The binder, a nanobody, covers a mixed surface on a GAF domain-containing protein from Actinomycetes. Much of this surface is a loop that begins with acidic residues and continues into a hydrophobic stretch. Other loop positions add a histidine and a phenylalanine, while helices contribute two arginines and an aspartate.

The target sequence is: MSPLSDPALVGRTAAPRLRASWRRSQGYGVPQDEVVPVFSGTPDTGSLLYECAHRVLTDLQATIPNEPVSLMVADSEGFVLARLGDDPDIRRSLDRVHLAPGFSYNERNAGTNGLGLSLADRAPSLVRAEDHYCTDLRGYTCAAAPVLEPVTGELAGSINLTTWSAASSGLLLGLAQTAANATSALMLVRAGGRAVRPAPRGEVFHVLGSHLAPDAGDPCVSAA

The starting nanobody sequence is: EVQLVESGGGVVQPGGSLRLSCAASGSSFRIKQSAWYRQAPGKQRELVALITRRGTTNSADSVKGRFTISRVNAKDTVYLQMNSLRPEDTALYYCYMIVLLGDRVLDYWGQGTLVTVSS

Computed backbone of the complex, before any changes:
Amino acid sequence: MSPLSDPALVGRTAAPRLRASWRRSQGYGVPQDEVVPVFSGTPDTGSLLYECAHRVLTDLQATIPNEPVSLMVADSEGFVLARLGDDPDIRRSLDRVHLAPGFSYNERNAGTNGLGLSLADRAPSLVRAEDHYCTDLRGYTCAAAPVLEPVTGELAGSINLTTWSAASSGLLLGLAQTAANATSALMLVRAGGRAVRPAPRGEVFHVLGSHLAPDAGDPCVSAA
Amino acid sequence: EVQLVESGGGVVQPGGSLRLSCAASGSSFRIKQSAWYRQAPGKQRELVALITRRGTTNSADSVKGRFTISRVNAKDTVYLQMNSLRPEDTALYYCYMIVLLGDRVLDYWGQGTLVTVSS
């Protein structure tokens, strides 16, 4: 049952975003009956986004060790950079749909999904079960939030938390948003530290001024 | 239960060709997706190419234009045609399949077939 054909399953605010995403997915030619994986090979683990998100997600994972939740960070193109989580069943299940490091879950590749919608709309996104464009994804609920570059506001990536569609997911979106905010805050702190080397005059002001103004100290990373 | 058996590996000169095959056997299964992975000594296993149920293919940038994945559904067999082989293609090549067994989605790995490219 798609959001386009069942108004009883679509809330007022969620329905317009989901309908638009489904229309985009149809326009891209994404198949509804299978995930067609797009992969880059080895994920980029050398970026500031990866370093900060991996730390934040490691800390979050430590507070929910028995939950059937997979925690991920993806770049702005939707390529998953890291996936954490101890539950082997959901990890194995997500491998079968290629929601895994090195693969892209951009809307162009996977259709409407939480990670891809968060990137497309630059807004927190909760996509449940039949809200997914691809039927292979309808066993999951995905809560995702964009990570914004702390100085420029440009899209850096997305934090995505995925659980089973039958499992309770009432706090997942809040956790994803908190992790995304913590990641952005940590990126500011670590970028500010990296700006200590002097540069020609204009360049120092751009780096230091931007990174120091919103950072009154070392922000607390969400324990989640 | 499903078993995957790879064959076609061997030793070949740079610039040569090999064709790998992977036959799936078992009862009451349907293949949803097939793939080839490879693992070179000291390296992580990496996806080389895949083919979906609809026949859409994708392959790693390092082999694009040189390797072609294909299948024969009537034989539950997937192939990897490897052309213009290079020494860096030397690896143990694994067949991987995602199958539907009844209403369950399961995945299976083959045991691997060795490809060595050396002058």
């Amino acid at each position: 049952m798609s959001p386009l054909s069942d108004p009883a399953l679509v809330g007022r605010t969620a329905a317009p975003r989901l309908r638009a995403s489904w229309r985009r997915s149809q326009g891209y030619g994404v198949p509804q009956d299978e995930v067609v994986p797009v992969f880059s090979g080895t994920p980029d683990t050398g970026s500031l986004l990866y370093e900060c998100a991996h730390r934040v997600l490691t800390d979050l994972q430590a507070t929910i060790p028995n939950e059937p939740v997979s925690l991920m960070v993806a770049d702005s193109e939707g390529f998953v950079l890291a996936r954490l989580g101890d539950d082997p069943d959901i990890r194995r299940s997500l491998d079968r749909v290629h929601l895994a490091p090195g693969f892209s879950y951009n809307e162009r590749n996977a259709g409407t999904n939480g990670l891809g919608l968060s990137l497309a709309d630059r807004a927190p996104s909760l996509v449940r079960a039949e809200d997914h464009y691809c039927t292979d994804l309808r066993g999951y609920t995905c809560a995702a939030a964009p990570v914004l570059e702390p100085v420029t506001g440009e899209l850096a990536g997305s934090i995505n938390l995925t659980t089973w569609s039958a499992a309770s997911s009432g706090l997942l979106l809040g956790l994803a948003q908190t992790a995304a905010n913590a990641t952005s805050a940590l990126m500011l702190v670590r970028a500010g530290g990296r700006a200590v080397r002097p540069a020609p005059r204009g360049e120092v002001f751009h780096v230091l001024g931007s990174h120091l103004a919103p950072d009154a100290g070392d922000p607390c990373v969400s324990a989640a | 239960e499903v078993q995957l058996v790879e064959s076609g590996g061997g030793v070949v000169q740079p610039g040569g060709s090999l064709r790998l095959s992977c036959a799936a056997s078992g009862s009451s299964f349907r293949i949803k997706q097939s793939a080839w992975y490879r693992q070179a000594p000291g390296k992580q296993r990496e996806l080389v190419a895949l083919i979906t149920r609809r026949g859409t293919t994708n392959s790693a940038d390092s082999v694009k234009g040189r390797f072609t994945i294909s299948r024969v559904n009537a034989k539950d067999t997937v192939y990897l045609q490897m052309n213009s082989l290079r020494p860096e293609d030397t690896a143990l090549y694994y067949c991987y399949m995602i199958v539907l067994l009844g209403d369950r989605v399961l995945d299976y790995w083959g045991q691997g077939t060795l490809v060595t490219v050396s002058s």

Residues are numbered sequentially along each chain, not by an antibody convention. Every structure and every effect on binding described here is computed rather than measured. Each variant is compared with the parent, the best design up to that point.

In the starting model, the binder's CDR2 lies along the target loop from Asp33 to Phe39, and its CDR3 meets target Arg92 and Arg96. CDR1 reaches target Pro37, His98 and Asp136, and the binder's framework residue Leu47 rests against target Phe39 and Phe103.

The first variant has glutamate in place of Thr52, a CDR2 residue that hydrogen bonds to target Glu34 and lies against target Val36. In silico, its affinity falls far below the parent's. No reliable bound arrangement emerges, but a longer side chain probably fits poorly here, and its negative charge may also repel Glu34.

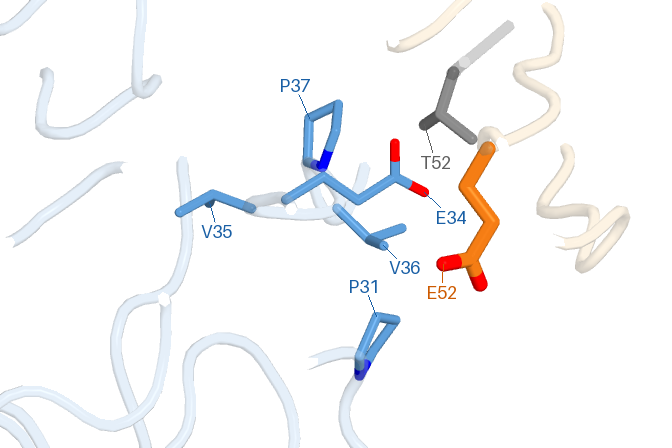
Glutamate (orange) in place of binder Thr52 (gray), with target residues including Glu34 and Val36 in blue. Only one of the repeated predictions is pictured each time, with dashes for its possible hydrogen bonds; the text counts only contacts that most of the models share.

Leucine in place of Arg54 alters a CDR2 residue that forms a salt bridge with target Asp33 and meets target Glu34 through both packing and a backbone hydrogen bond. With this mutation, predicted binding goes down sharply. The variant cannot be placed on the target with confidence. A likely cause is that leucine offers no charge to complement the acidic end of the loop.

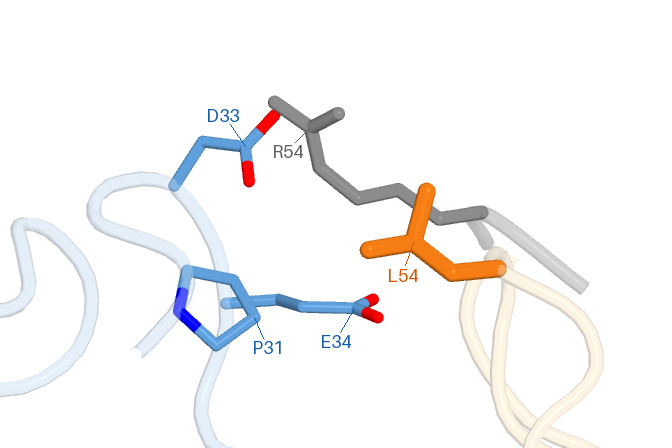
Leucine in place of binder Arg54, beside target Pro31, Asp33 and Glu34.

The binder's Asn58 hydrogen bonds to the backbone of target Pro37 and leans on target Phe39. Aspartate in its place yields a binder expected to grip the target far less firmly than the parent does. Its position is uncertain, but chemistry suggests a reason: asparagine can donate a hydrogen bond to a backbone carbonyl, whereas the similarly shaped aspartate ordinarily cannot.

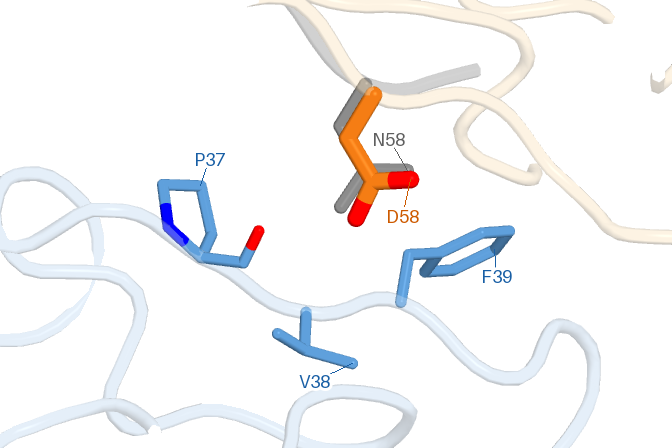
Aspartate in place of binder Asn58, beside target Pro37, Val38 and Phe39.

Another variant has asparagine in place of Arg53, a CDR2 residue that makes a backbone hydrogen bond with target Glu34. Its computed affinity declines steeply, and no dependable complex is obtained. The contacts do not explain this result, since a backbone bond does not in itself require arginine.

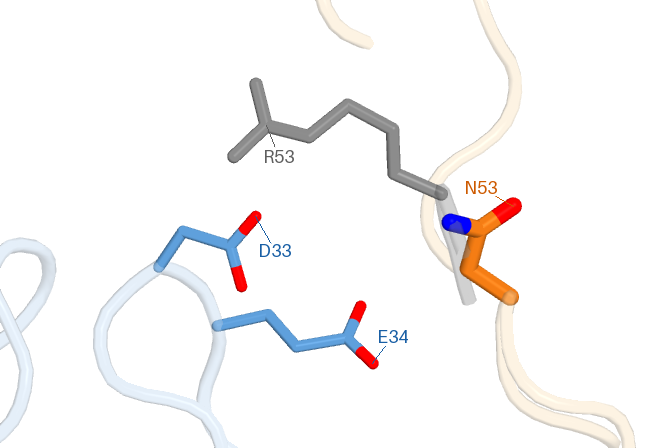
Asparagine in place of binder Arg53, beside target Asp33 and Glu34.

Tyrosine in place of Arg54 returns to the binder residue that pairs with target Asp33 and lies along Glu34. When this mutation is made, modelled binding drops a long way, and the binding geometry is left unresolved. Tyrosine has bulk and a polar hydroxyl but, like leucine, is uncharged, which points to the salt bridge as the important loss.

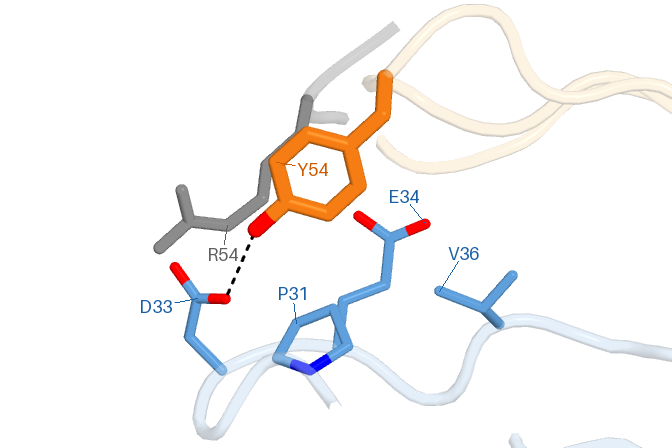
Tyrosine in place of binder Arg54, with target Asp33, Glu34 and Val36.

In CDR3, Asp107 forms salt bridges with target Arg92 and Arg96 and also presses against the latter. Glutamate in its place gives a binder predicted to hold the target much more weakly. There is no trustworthy structure to inspect. Because the charge is unchanged, the extra methylene group plausibly carries the carboxylate out of register with the arginines.

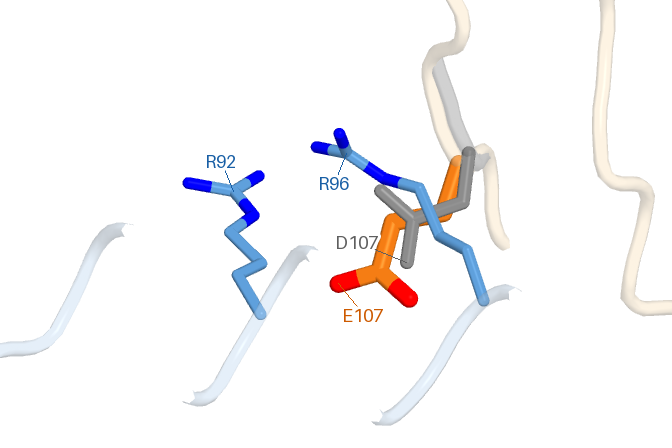
Glutamate in place of binder Asp107, laid onto the parent's pose beside target Arg92 and Arg96.

Histidine in place of Thr52 puts a ring where the binder's threonine touches target Glu34 and Val36. In silico, affinity declines relative to the parent, and the new contacts cannot be assigned reliably. Histidine and glutamate are both larger than threonine, so this position appears to suit a compact polar side chain.

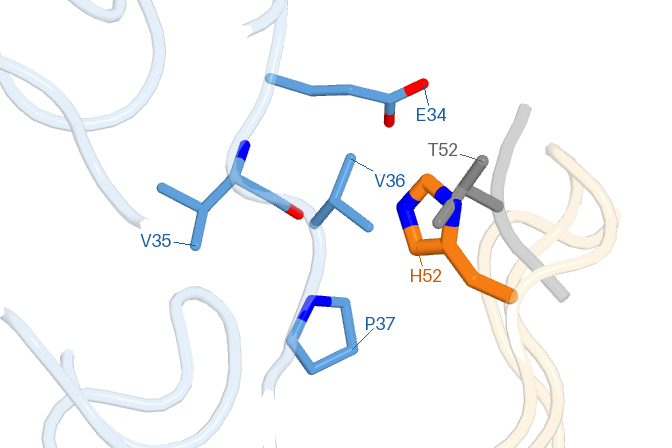
Histidine in place of binder Thr52, along the target loop from Glu34 to Pro37.

Tryptophan in place of Leu106 enlarges a CDR3 residue that only grazes target Arg96. With this change, binding is predicted to go down. Tryptophan makes equally marginal contact with Arg96, while binder Thr56 loses its packing against target Val36. The added hydrophobic bulk seems to find no partner and may shift how the binder sits.

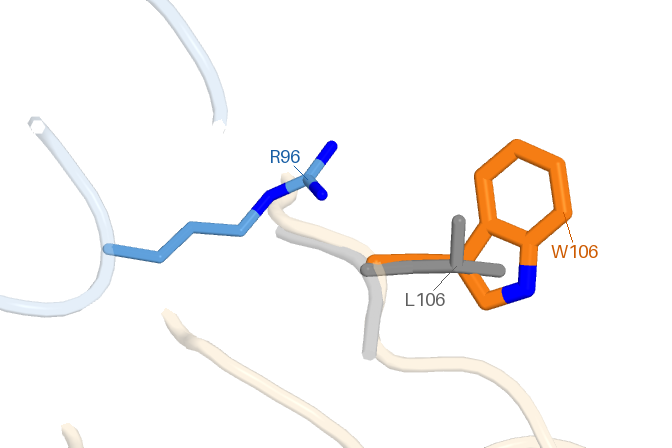
Tryptophan in place of binder Leu106, near target Arg96.

The neighbouring binder residue, Val105, makes a backbone hydrogen bond with target Arg96. Glutamine in its place yields a looser predicted grip than the parent's, with no well-defined docking. The contacts offer no direct explanation, although the branched valine may help hold the CDR3 backbone in shape.

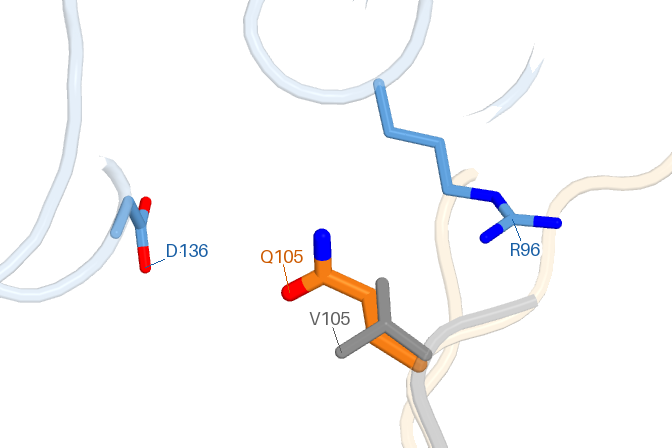
Glutamine in place of binder Val105, with target Arg96 and Asp136.

Aspartate in place of Leu106 puts a short, charged side chain at the binder position that brushes target Arg96. The variant's computed affinity improves over the parent's. Asp106 forms salt bridges with target Arg92 and Arg96, so the gain probably comes from giving a nearly idle position a charge that complements this basic patch. The mutation is carried forward, and this variant becomes the parent.

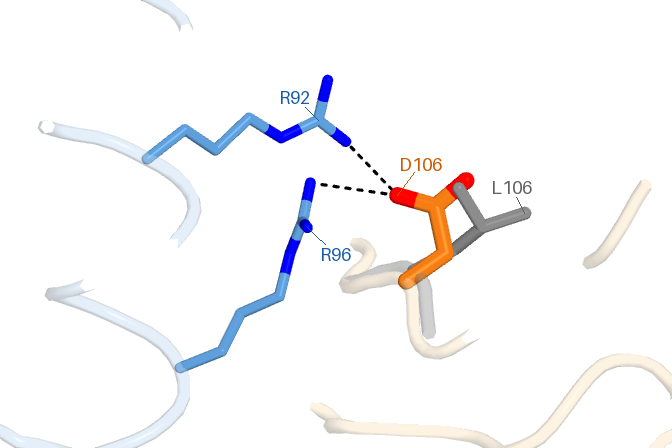
Aspartate in place of binder Leu106, with target Arg92 and Arg96.

In this parent, Asp107 retains its salt bridges to target Arg92 and Arg96 and its packing against Arg96, and also has a backbone hydrogen bond with Arg92. If arginine is put in place of Asp107, predicted binding falls heavily. No credible bound structure results, most likely because a positive side chain now faces two positive partners.

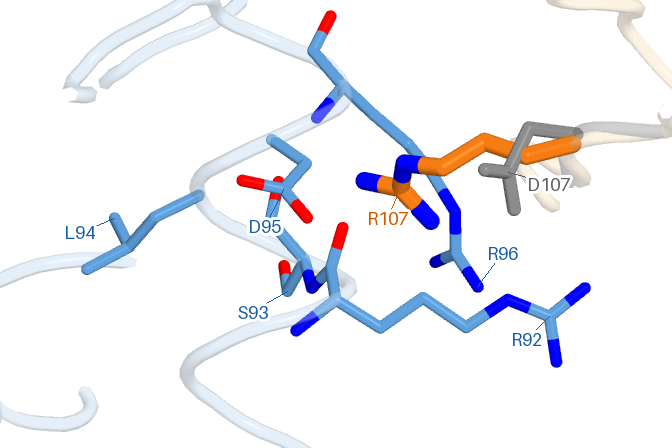
Arginine in place of binder Asp107, laid onto the parent's pose beside the target segment from Arg92 to Arg96.

The binder's Leu50, in CDR2, sits against target Pro37 and Phe39. Methionine in its place yields a binder modelled to grip the target more firmly. Met50 keeps the contact with Pro37 and exchanges Phe39 for target His98 and Phe103. Its longer, flexible chain seems better able to reach these rings while remaining hydrophobic. This variant, carrying both Met50 and Asp106, becomes the parent.

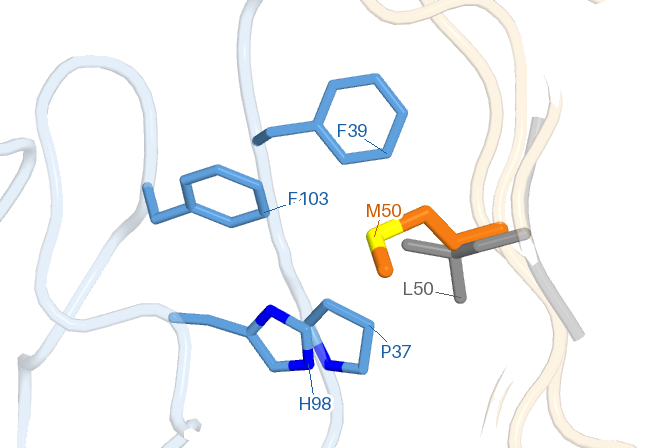
Methionine in place of binder Leu50, among target Pro37, Phe39, His98 and Phe103.

Isoleucine in place of Asn58 changes the binder residue that bonds to the backbone of target Pro37 and touches Phe39. In silico, affinity declines greatly. Isoleucine lies against both residues but lacks the hydrogen bond. Elsewhere, binder Gln33 loses hydrogen bonds to target Glu34 and the Val35 backbone, and binder Thr52 parts from target Val36, although binder Arg54 gains packing against Glu34. Together with the aspartate variant, this suggests that the asparagine's hydrogen bond keeps the binder aligned on the loop.

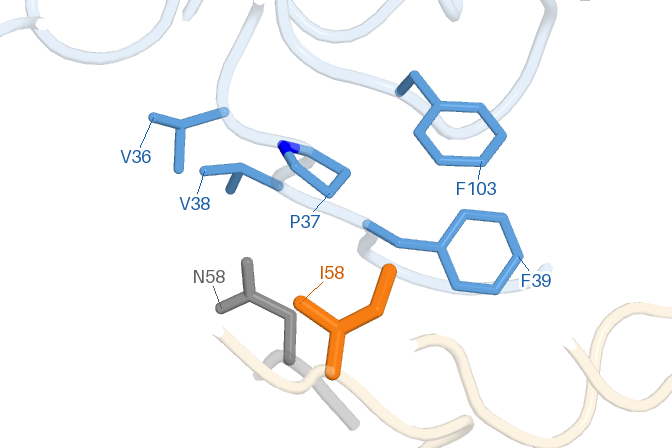
Isoleucine in place of binder Asn58, with target residues including Pro37, Phe39 and Phe103.

Asparagine in place of Met50 alters the binder's contact with target Pro37, His98 and Phe103. With this mutation, binding is expected to go down markedly, and the placement of the binder becomes doubtful. A short polar amide presumably cannot supply the hydrophobic packing that either leucine or methionine provides.

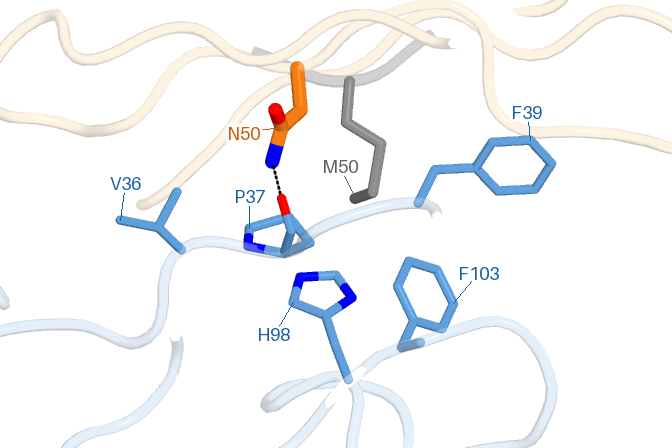
Asparagine in place of binder Met50, with target residues including Pro37, His98 and Phe103.

In the current parent, Arg53 has a salt bridge with target Asp33 as well as its backbone hydrogen bond with target Glu34. Phenylalanine in its place gives a binder predicted to grip about as firmly, and the parent is retained. The backbone bond survives, while the salt bridge and the contact of binder Thr56 with target Val36 disappear. Charge therefore seems dispensable here. The contrast with asparagine may reflect a need for a large side chain, though that mutation was made in a different parent.

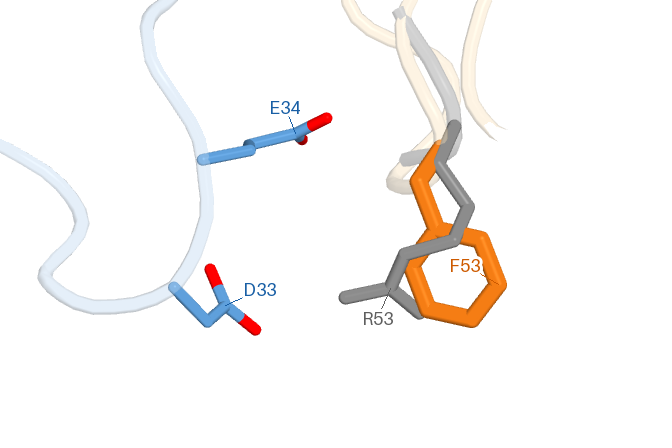
Phenylalanine in place of binder Arg53, beside target Asp33 and Glu34.

The best design overall has methionine in place of Leu50 and aspartate in place of Leu106. Its predicted binding is far better than that of the starting nanobody, and its interface is modelled with moderate confidence.

Its sequence is: EVQLVESGGGVVQPGGSLRLSCAASGSSFRIKQSAWYRQAPGKQRELVAMITRRGTTNSADSVKGRFTISRVNAKDTVYLQMNSLRPEDTALYYCYMIVLLGDRVDDYWGQGTLVTVSS

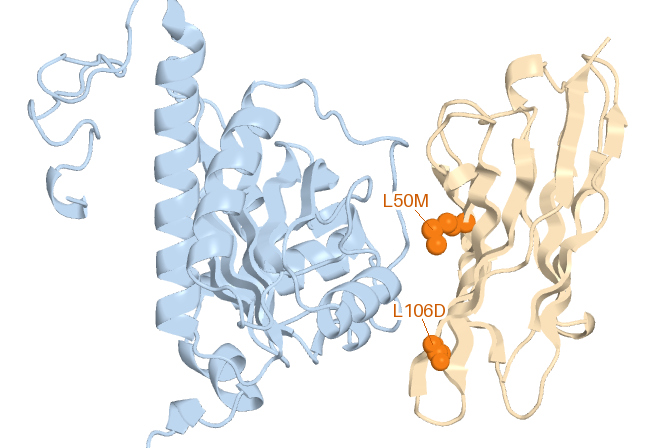
The whole final complex, with the target in pale blue, the binder in pale orange and the side chains that differ from the start as orange spheres.

The predictions favor a binder that matches each part of this surface chemically. Opposite the target's arginines they favor aspartates: in the final model, binder Asp107 pairs with both Arg92 and Arg96, and binder Asp106 with Arg92. Opposite target Asp33 they favor arginine at binder position 54, whereas position 53 accepts either arginine or phenylalanine. Along the target loop, the binder does best with a compact threonine at 52 and a hydrogen-bond-donating asparagine at 58, and a flexible hydrophobic methionine at 50 suits target Pro37, His98 and Phe103. Binder Lys32, Gln33, Leu47, Thr56 and Ile98 also make contacts, but no variant tests them.

The changes to avoid, on the same predictions, are lengthening or reversing the charged side chain at binder position 107, removing the charge at 54, enlarging 52 and giving up the amide at 58. Asparagine at 50 or 53, glutamine at 105 and tryptophan at 106 are also disfavored.